A minibinder against a DUF4268 domain-containing protein

The starting design is a helical minibinder of 63 residues that lays its first and fourth helices against a DUF4268 domain-containing protein from Phyllobacteriaceae. All structures and binding effects described here are computed predictions, not laboratory measurements.

Target sequence: MNTIFDISPRTAAEFDDDSFWKVLEERHPEERGRRAAKSKFYWQRSLPQVDLVVTMYVSPDKDRCGVFLGRNEKLGAVDVAERVRPHAVRLSEMLKLDPAVSSAEFPFMSEWQVNCFAADNWPAMSDWLTTEASRFERALVGLAV

Starting design: MTRQQKFVRLAAENPDMPLDELAERFAREYYPDVAKNSGLYAFMKRELKEDYDAYLAEVRRQQ

Modelled complex:
């Protein structure tokens, strides 16, 4: 039997997500009316003008948070990569995507390395996530994606 | 148990299962509303691949 290695006590299961997302909601109350979906580790903002979503996520066990483009489920199974393909060069220029984070599978993602367990970081994390989501939204709307 | 610990346990219980199949099985249990052709699914696979690589590295270190 293979040994499962011991993981640091700082784990994703110990992240107080309810408190983190409450900080985000208090600082950015408009996000409540725009929420397409939420779970322990992500909050999806609806982008109605382009029928997409932006996912704001936290990965506490990896000391990072970020945003990425997703699809609006009401449009069916449209592949986000296919949807944005005509605009990919321009979007990459506008968003200044980090090639170490982005890939063909994940072309439109922005990420910040930050200690998610330090509650003192939560205001900055919530502001960064919502600002990045807005930056993605403006680019998509500006190009009429 | 953490997401990493749960995924590593699933991998250990299914040593011949490819990573894509492990991720899909894990996704059905822990993220049942995630569409396979979505940015969220691709994100999840990246997170789990990192967990899997860490597991393999630790197994080698202990042997």
């Amino acid at each position: 039997m293979n040994t499962i290695f011991d993981i640091s006590p700082r784990t994703a299961a110990e992240f107080d997500d309810d408190s983190f997302w409450k900080v985000l909601e208090e600082r950015h109350p408009e996000e409540r009316g725009r929420r397409a979906a939420k779970s322990k580790f992500y909050w999806q903002r609806s982008l109605p003008q382009v029928d997409l979503v932006v996912t704001m996520y936290v990965s506490p066990d990896k000391d990072r948070c970020g945003v990425f483009l997703g699809r609006n489920e009401k449009l069916g199974a449209v592949d986000v990569a296919e949807r944005v393909r005509p605009h990919a060069v321009r979007l990459s220029e506008m968003l200044k995507l980090d090639p170490a984070v982005s890939s063909a599978e994940f072309p439109f993602m922005s990420e910040w390395q930050v200690n998610c367990f330090a509650a003192d970081n939560w205001p900055a994390m919530s502001d960064w996530l919502t600002t990045e989501a807005s930056r993605f939204e403006r680019a998509l709307v500006g190009l009429a994606v | 148990m953490t997401r990493q610990q749960k995924f590593v346990r699933l991998a250990a219980e299914n040593p011949d299962m490819p990573l894509d199949e492990l991720a899909e099985r894990f996704a059905r249990e822990y993220y049942p509303d995630v569409a396979k052709n979505s940015g969220l699914y691709a994100f999840m696979k990246r997170e789990l691949k990192e967990d899997y690589d860490a597991y393999l590295a630790e197994v080698r270190r202990q042997q």

On the binder's fourth helix, Leu40, Ala42 and Phe43 meet a largely aromatic target patch formed by Tyr42, Tyr57, Phe68, Phe106 and Met109. Further along, binder Glu47, Glu50 and Asp51 face target Lys62 and Arg64. The first helix lies beside target Ile7 and Asp61. Each mutant is made from, and compared with, the best design so far, called the reference.

Asp33Tyr replaces a residue in the binder's third helix that has no lasting contact with the target. Predicted binding is essentially unchanged, and the starting design remains the reference. The aromatic ring finds no steady partner either.

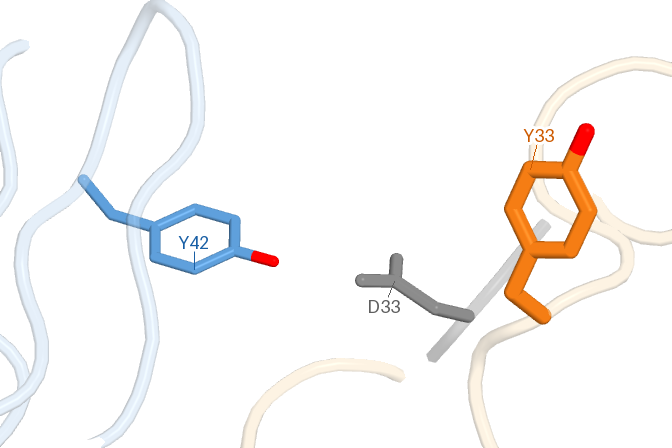
Asp33Tyr, with the old side chain in gray, the new one in orange and target Tyr42 in blue. In every panel, a dashed line is a polar contact in that particular model; the discussion ignores those that don't recur across predictions.

Asp33Ser puts a small polar residue in place of the same unpaired aspartate. It is computed to be neutral and is not kept. Serine also stays free of the target, suggesting that size and charge here matter little in this design.

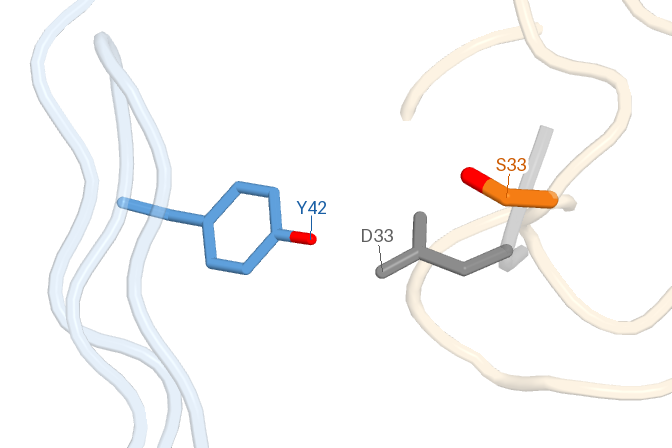
Asp33Ser, shown with target Tyr42.

Arg60Ala trims a fourth-helix side chain that makes no regular target contact. The mutant is predicted to bind better and becomes the reference. Alanine does not engage the target either, but the binder shifts: its Thr2 and Gln4 settle against target Asp61, with Gln4 adding a backbone hydrogen bond. Close approaches of like charges also disappear, between binder Arg46 and target Arg64 and between binder Asp51 and target Asp61. The benefit probably comes through this repositioning, though its cause is unclear.

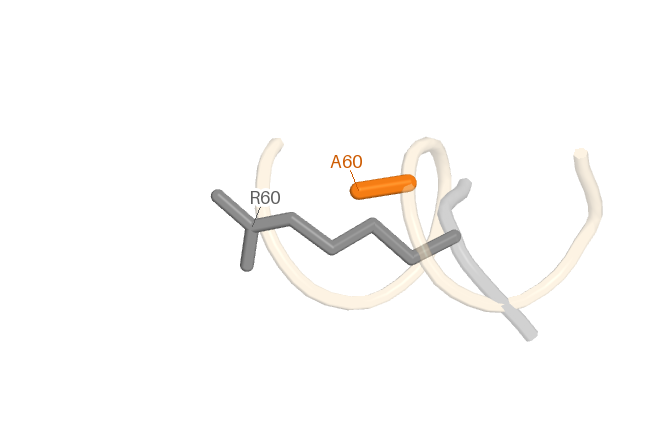
Arg60Ala, with no target residue near enough to show.

Gln4Ile/Glu47Ile makes two polar positions hydrophobic. Binder Gln4 touches target Ile7 and Asp61, while Glu47 hydrogen-bonds with target Ser59 and Lys62 and forms a salt bridge with Arg64. Predicted binding is far weaker. The binder cannot be placed reliably, so there are no new contacts to interpret. Lost polar pairing is a plausible cause, but this mutant cannot separate the two replacements.

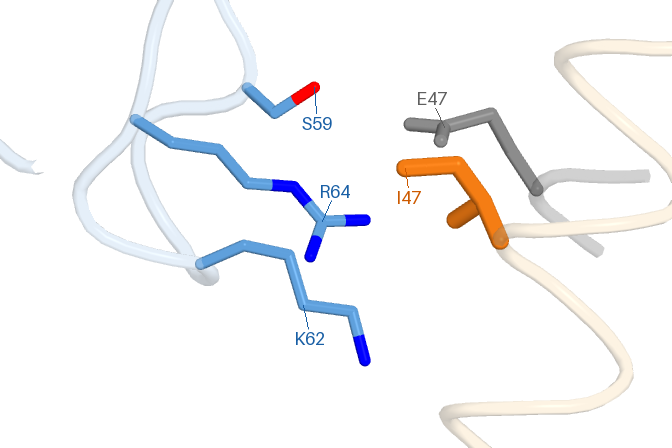
Glu47Ile, shown with target Ser59, Lys62 and Arg64.

Phe43Val shrinks the binder side chain that sits among target Tyr57, Phe68, Phe106 and Met109. The replacement is computed to be unfavorable. Valine no longer reaches Phe106, although it keeps the other partners, and the binder moves so that Thr2 and Gln4 leave target Asp61. A short branched residue probably fills this aromatic patch less well than a broad ring.

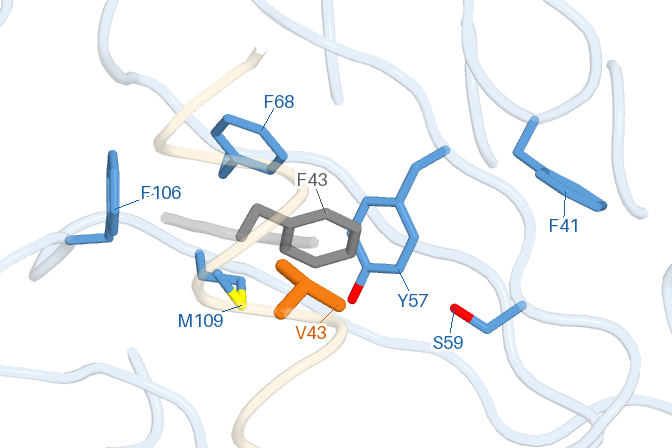
Phe43Val among target Phe41, Tyr57, Ser59, Phe68, Phe106 and Met109.

Arg3Asp/Phe43Val combines that replacement with a charge reversal at binder Arg3, which has a backbone hydrogen bond with target Asp61 and lies near the positive Lys62. This mutant is predicted to bind worse than the reference. Val43 again misses target Phe106, and Asp3 now sits near the negative target Asp61. The reversal appears to exchange one repulsion for another.

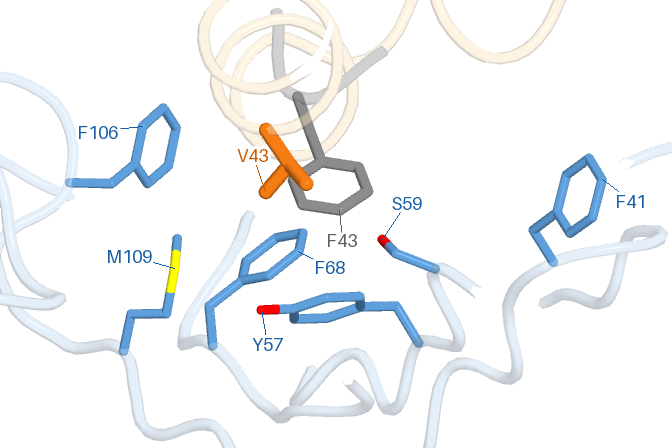
Phe43Val in the double mutant, with target residues including Tyr57, Phe68, Phe106 and Met109.

Gln4Ile alone changes the binder glutamine that rests on target Ile7 and Asp61. Predicted binding is much weaker. Isoleucine only grazes target Phe5 and Ile7, and the backbone hydrogen bond with Asp61 is gone. The shifted binder also loses salt bridges from its Lys6 to target Glu14 and from its Glu50 to target Lys62. Glutamine seems to hold the first helix in place, and its loss could be enough to account for the Gln4Ile/Glu47Ile result.

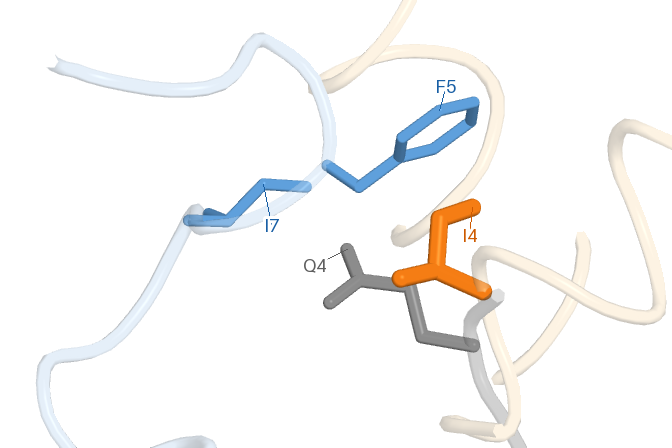
Gln4Ile beside target Phe5 and Ile7, with the old binder superimposed on the new pose.

Val34Arg puts a long, positive side chain where the binder's third helix lightly brushes target Tyr42. It is computed to be unfavorable. Arginine gains a salt bridge with target Glu73, but the binder shifts, Thr2 and Gln4 lose target Asp61, and the like-charge approaches relieved by Arg60Ala return. The new ion pair apparently does not repay the cost of that movement.

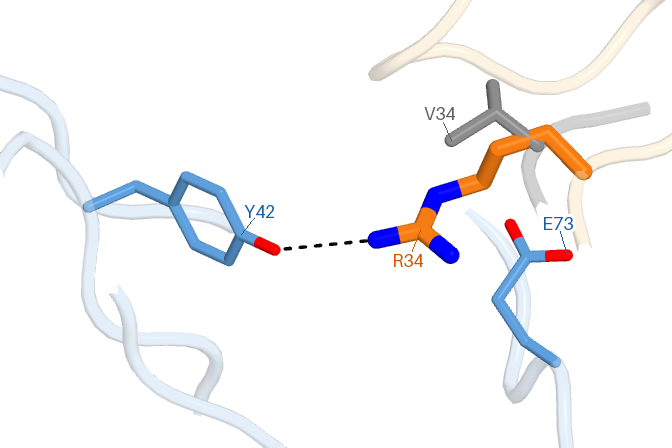
Val34Arg with target Tyr42 and Glu73, the old binder overlaid on the new pose.

Gly39Gln adds a side chain near the start of the binder's fourth helix, where glycine scarcely reaches target Phe106. Predicted binding is stronger, and the replacement joins Arg60Ala in the reference. Glutamine lies against target Phe68 and Phe106, makes a backbone hydrogen bond with Glu73 and bonds to the main chain of Glu105. It probably fills unused space, and replacing glycine may also steady the helix.

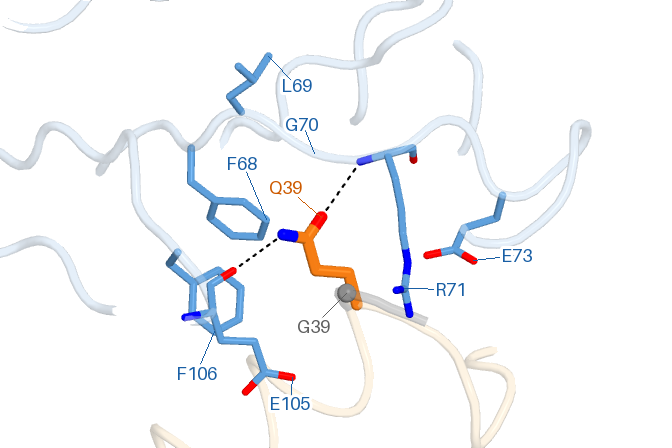
Gly39Gln, shown with target Phe68, Leu69, Gly70, Arg71, Glu73, Glu105 and Phe106.

Glu29Arg/Gln62Arg introduces two arginines. Binder Glu29, in the second helix, has no persistent target contact, and Gln62 just skims target Ile4. The mutant is predicted to bind far better, and both replacements are carried forward. Arg62 rests on target Phe5, while Arg29 remains without a target partner. Elsewhere, binder Asn37 and Ser38 gain hydrogen bonds to target Gln44 and Arg71, respectively, and Phe43 reaches target Tyr42, although Gln39 gives up target Phe68, Glu105 and Phe106. This result alone cannot assign the gain to either arginine.

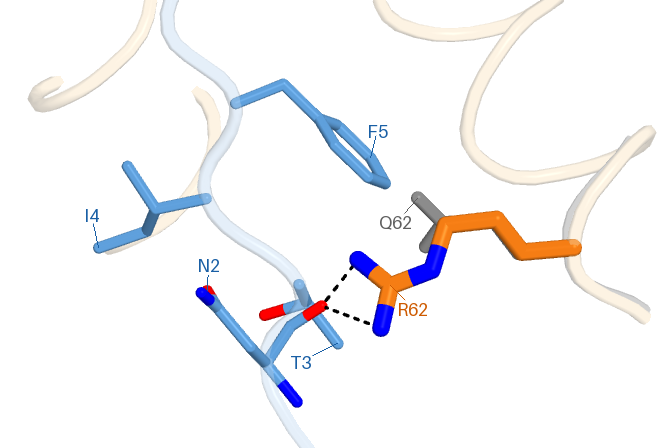
Gln62Arg beside target Asn2, Thr3, Ile4 and Phe5.

Phe43Gln/Arg62Lys changes the binder ring in the target's aromatic patch and the arginine on target Phe5. The pair is computed to be strongly unfavorable, and no dependable arrangement of the complex emerges. A polar amide in the hydrophobic patch is the likelier problem, given Phe43Val, but the lysine may contribute.

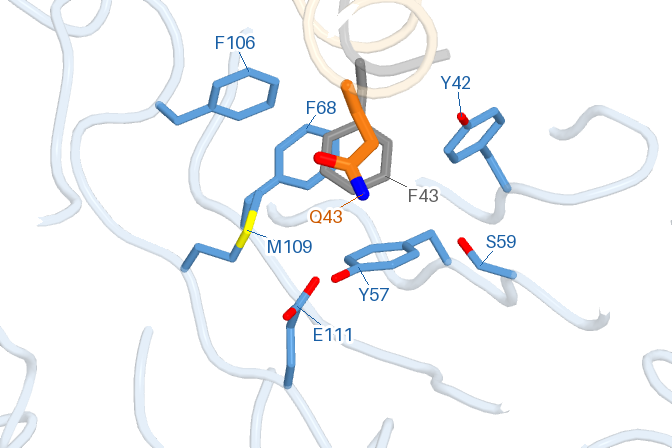
Phe43Gln, with target residues including Tyr42, Tyr57, Phe68, Phe106 and Met109.

Tyr55Phe removes the hydroxyl from a binder ring that leans on target Phe5. Predicted binding stays about level, so the reference keeps tyrosine. Phenylalanine makes no consistent target contact, which suggests that this ring pairing contributes little.

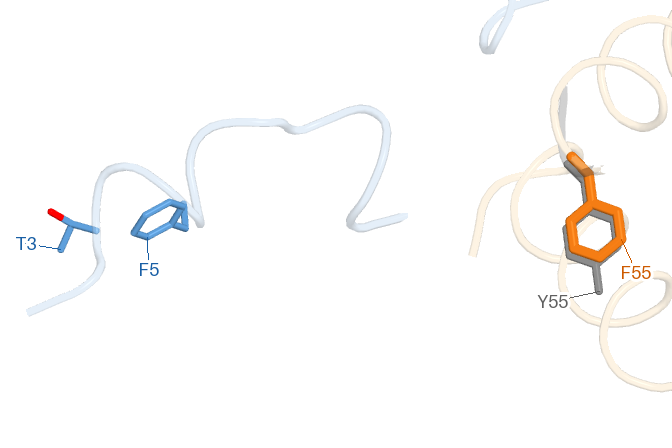
Tyr55Phe, shown with target Thr3 and Phe5.

Val8Gly/Phe43Thr removes a first-helix side chain that touches target Ile7 and puts a small polar residue into the aromatic patch. The mutant is predicted to bind far worse, and its position on the target is uncertain. Both replacements take away hydrophobic surface, and glycine may loosen the helix, so either could be responsible.

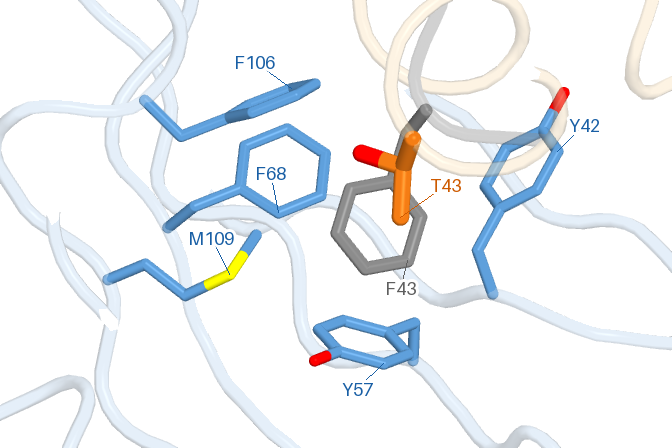
Phe43Thr, shown with target Tyr42, Tyr57, Phe68, Phe106 and Met109.

Val34Ile/Asp51Ala enlarges the binder valine now resting on target Tyr42 and removes an acid paired with target Lys62. Predicted binding is weaker. Isoleucine touches target Ser39 as well as Tyr42, but alanine hardly reaches Lys62, and binder Glu47 loses its backbone hydrogen bond with that lysine. The missing salt bridge may outweigh the added packing, though neither replacement is tested alone.

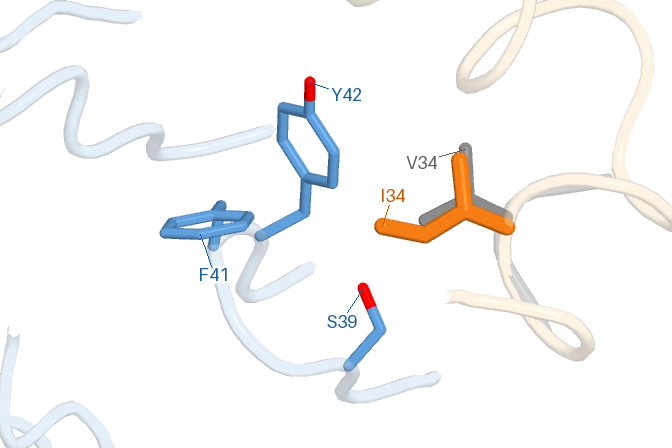
Val34Ile beside target Ser39, Phe41 and Tyr42.

Thr2Leu/Glu47Leu replaces a binder threonine loosely touching target Thr11, Ala12, Ala13 and Asp61, along with the glutamate held by target Ser59, Lys62 and Arg64. The combination is computed to be highly unfavorable. Leu2 fits against target Asp61 and Phe117, while Leu47 retains only packing with Lys62. Leucine cannot supply the glutamate's side-chain hydrogen bond or salt bridge, a likely cost, although an effect of Leu2 cannot be excluded.

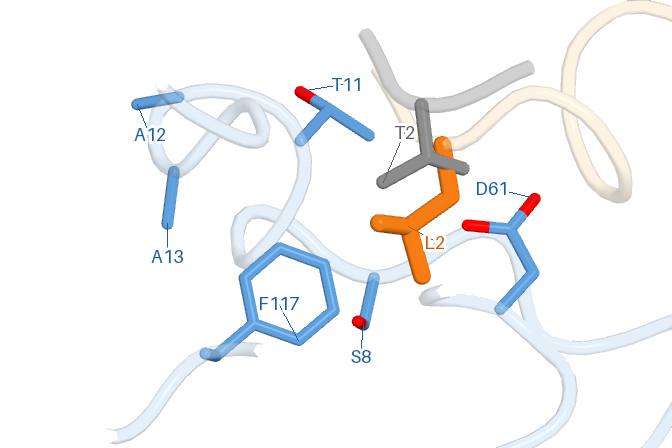
Thr2Leu, shown with target Ser8, Thr11, Ala12, Ala13, Asp61 and Phe117.

Arg62Gln returns the binder residue on target Phe5 to its original identity. Predicted binding is about the same, and the reference retains arginine. Glutamine lies against target Ile4 instead. Because this mutant still carries Arg29, the earlier large gain appears to come mainly from Glu29Arg. Direct contacts do not explain that effect; longer-range electrostatics or a change within the binder might.

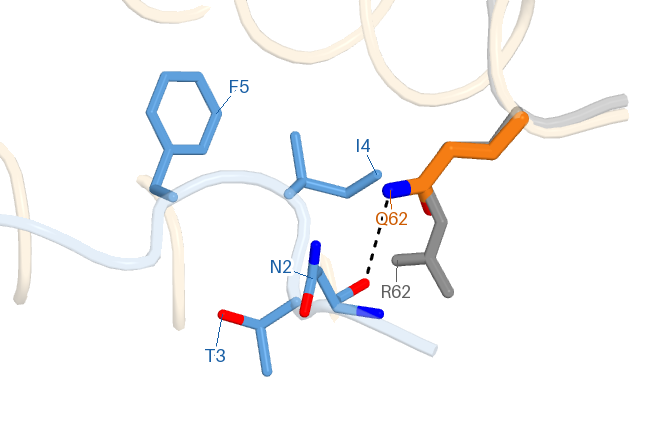
Arg62Gln beside target Asn2, Thr3, Ile4 and Phe5.

Asp33His/Arg62Ser changes a binder aspartate that now brushes target Lys38 and Ser39, and shortens the arginine on target Phe5. The mutant is predicted to bind much worse. Neither new residue holds a target contact, and binder Met1, Arg3 and Val34 lose target Ala12, Phe41 and Tyr42, respectively. Both positions tolerate other single replacements, so the local contacts do not readily account for so large a drop.

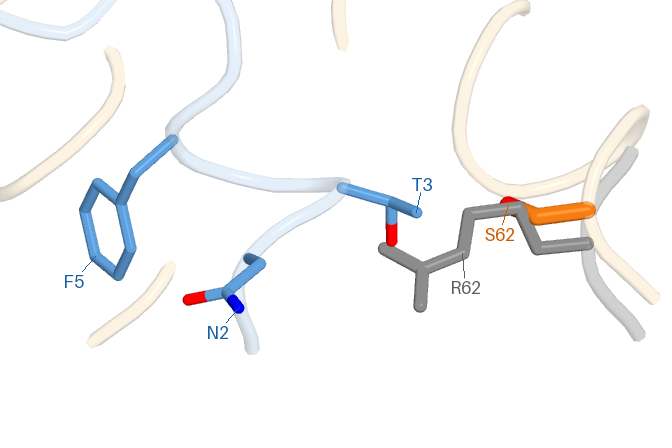
Arg62Ser, shown with target Asn2, Thr3 and Phe5.

Val8Ile slightly enlarges the first-helix residue that touches target Ile7. It is computed to make little difference and is not kept. Isoleucine meets target Phe5 instead, apparently trading one hydrophobic contact for a comparable one.

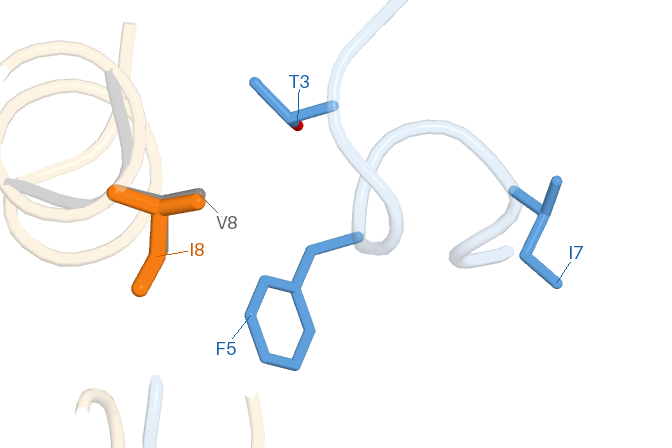
Val8Ile beside target Thr3, Phe5 and Ile7.

The best design overall is Glu29Arg/Gly39Gln/Arg60Ala/Gln62Arg. It is predicted to bind far better than the starting design, and its interface is modelled with confidence.

Final design: MTRQQKFVRLAAENPDMPLDELAERFARRYYPDVAKNSQLYAFMKRELKEDYDAYLAEVARRQ

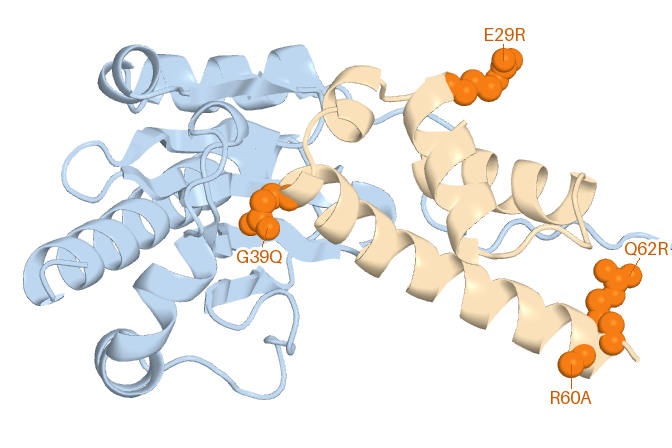
The final complex, with the target in pale blue, the binder in pale orange and the side chains that differ from the start as orange spheres.

The predictions favor a binder with a large aromatic side chain at position 43, seated among target Tyr42, Tyr57, Phe68, Phe106 and Met109, and glutamine at position 4 beside target Ile7 and Asp61. Acids at binder positions 47, 50 and 51 complement target Lys62 and Arg64, although support for them comes only from contacts and double mutants. Glutamine is preferred to glycine at position 39, where it ends up against target Gly70 and Arg71. Binder Ala60 and, by inference, Arg29 help without steady target contacts, while positions 8, 33, 55 and 62 accept the single replacements tried.

The predictions disfavor small or polar residues at binder position 43, isoleucine at position 4 and, less certainly, hydrophobic residues in place of the acids facing target Lys62 and Arg64. They also argue against gaining a contact, such as the salt bridge from binder Arg34, at the price of pulling the first helix off target Asp61.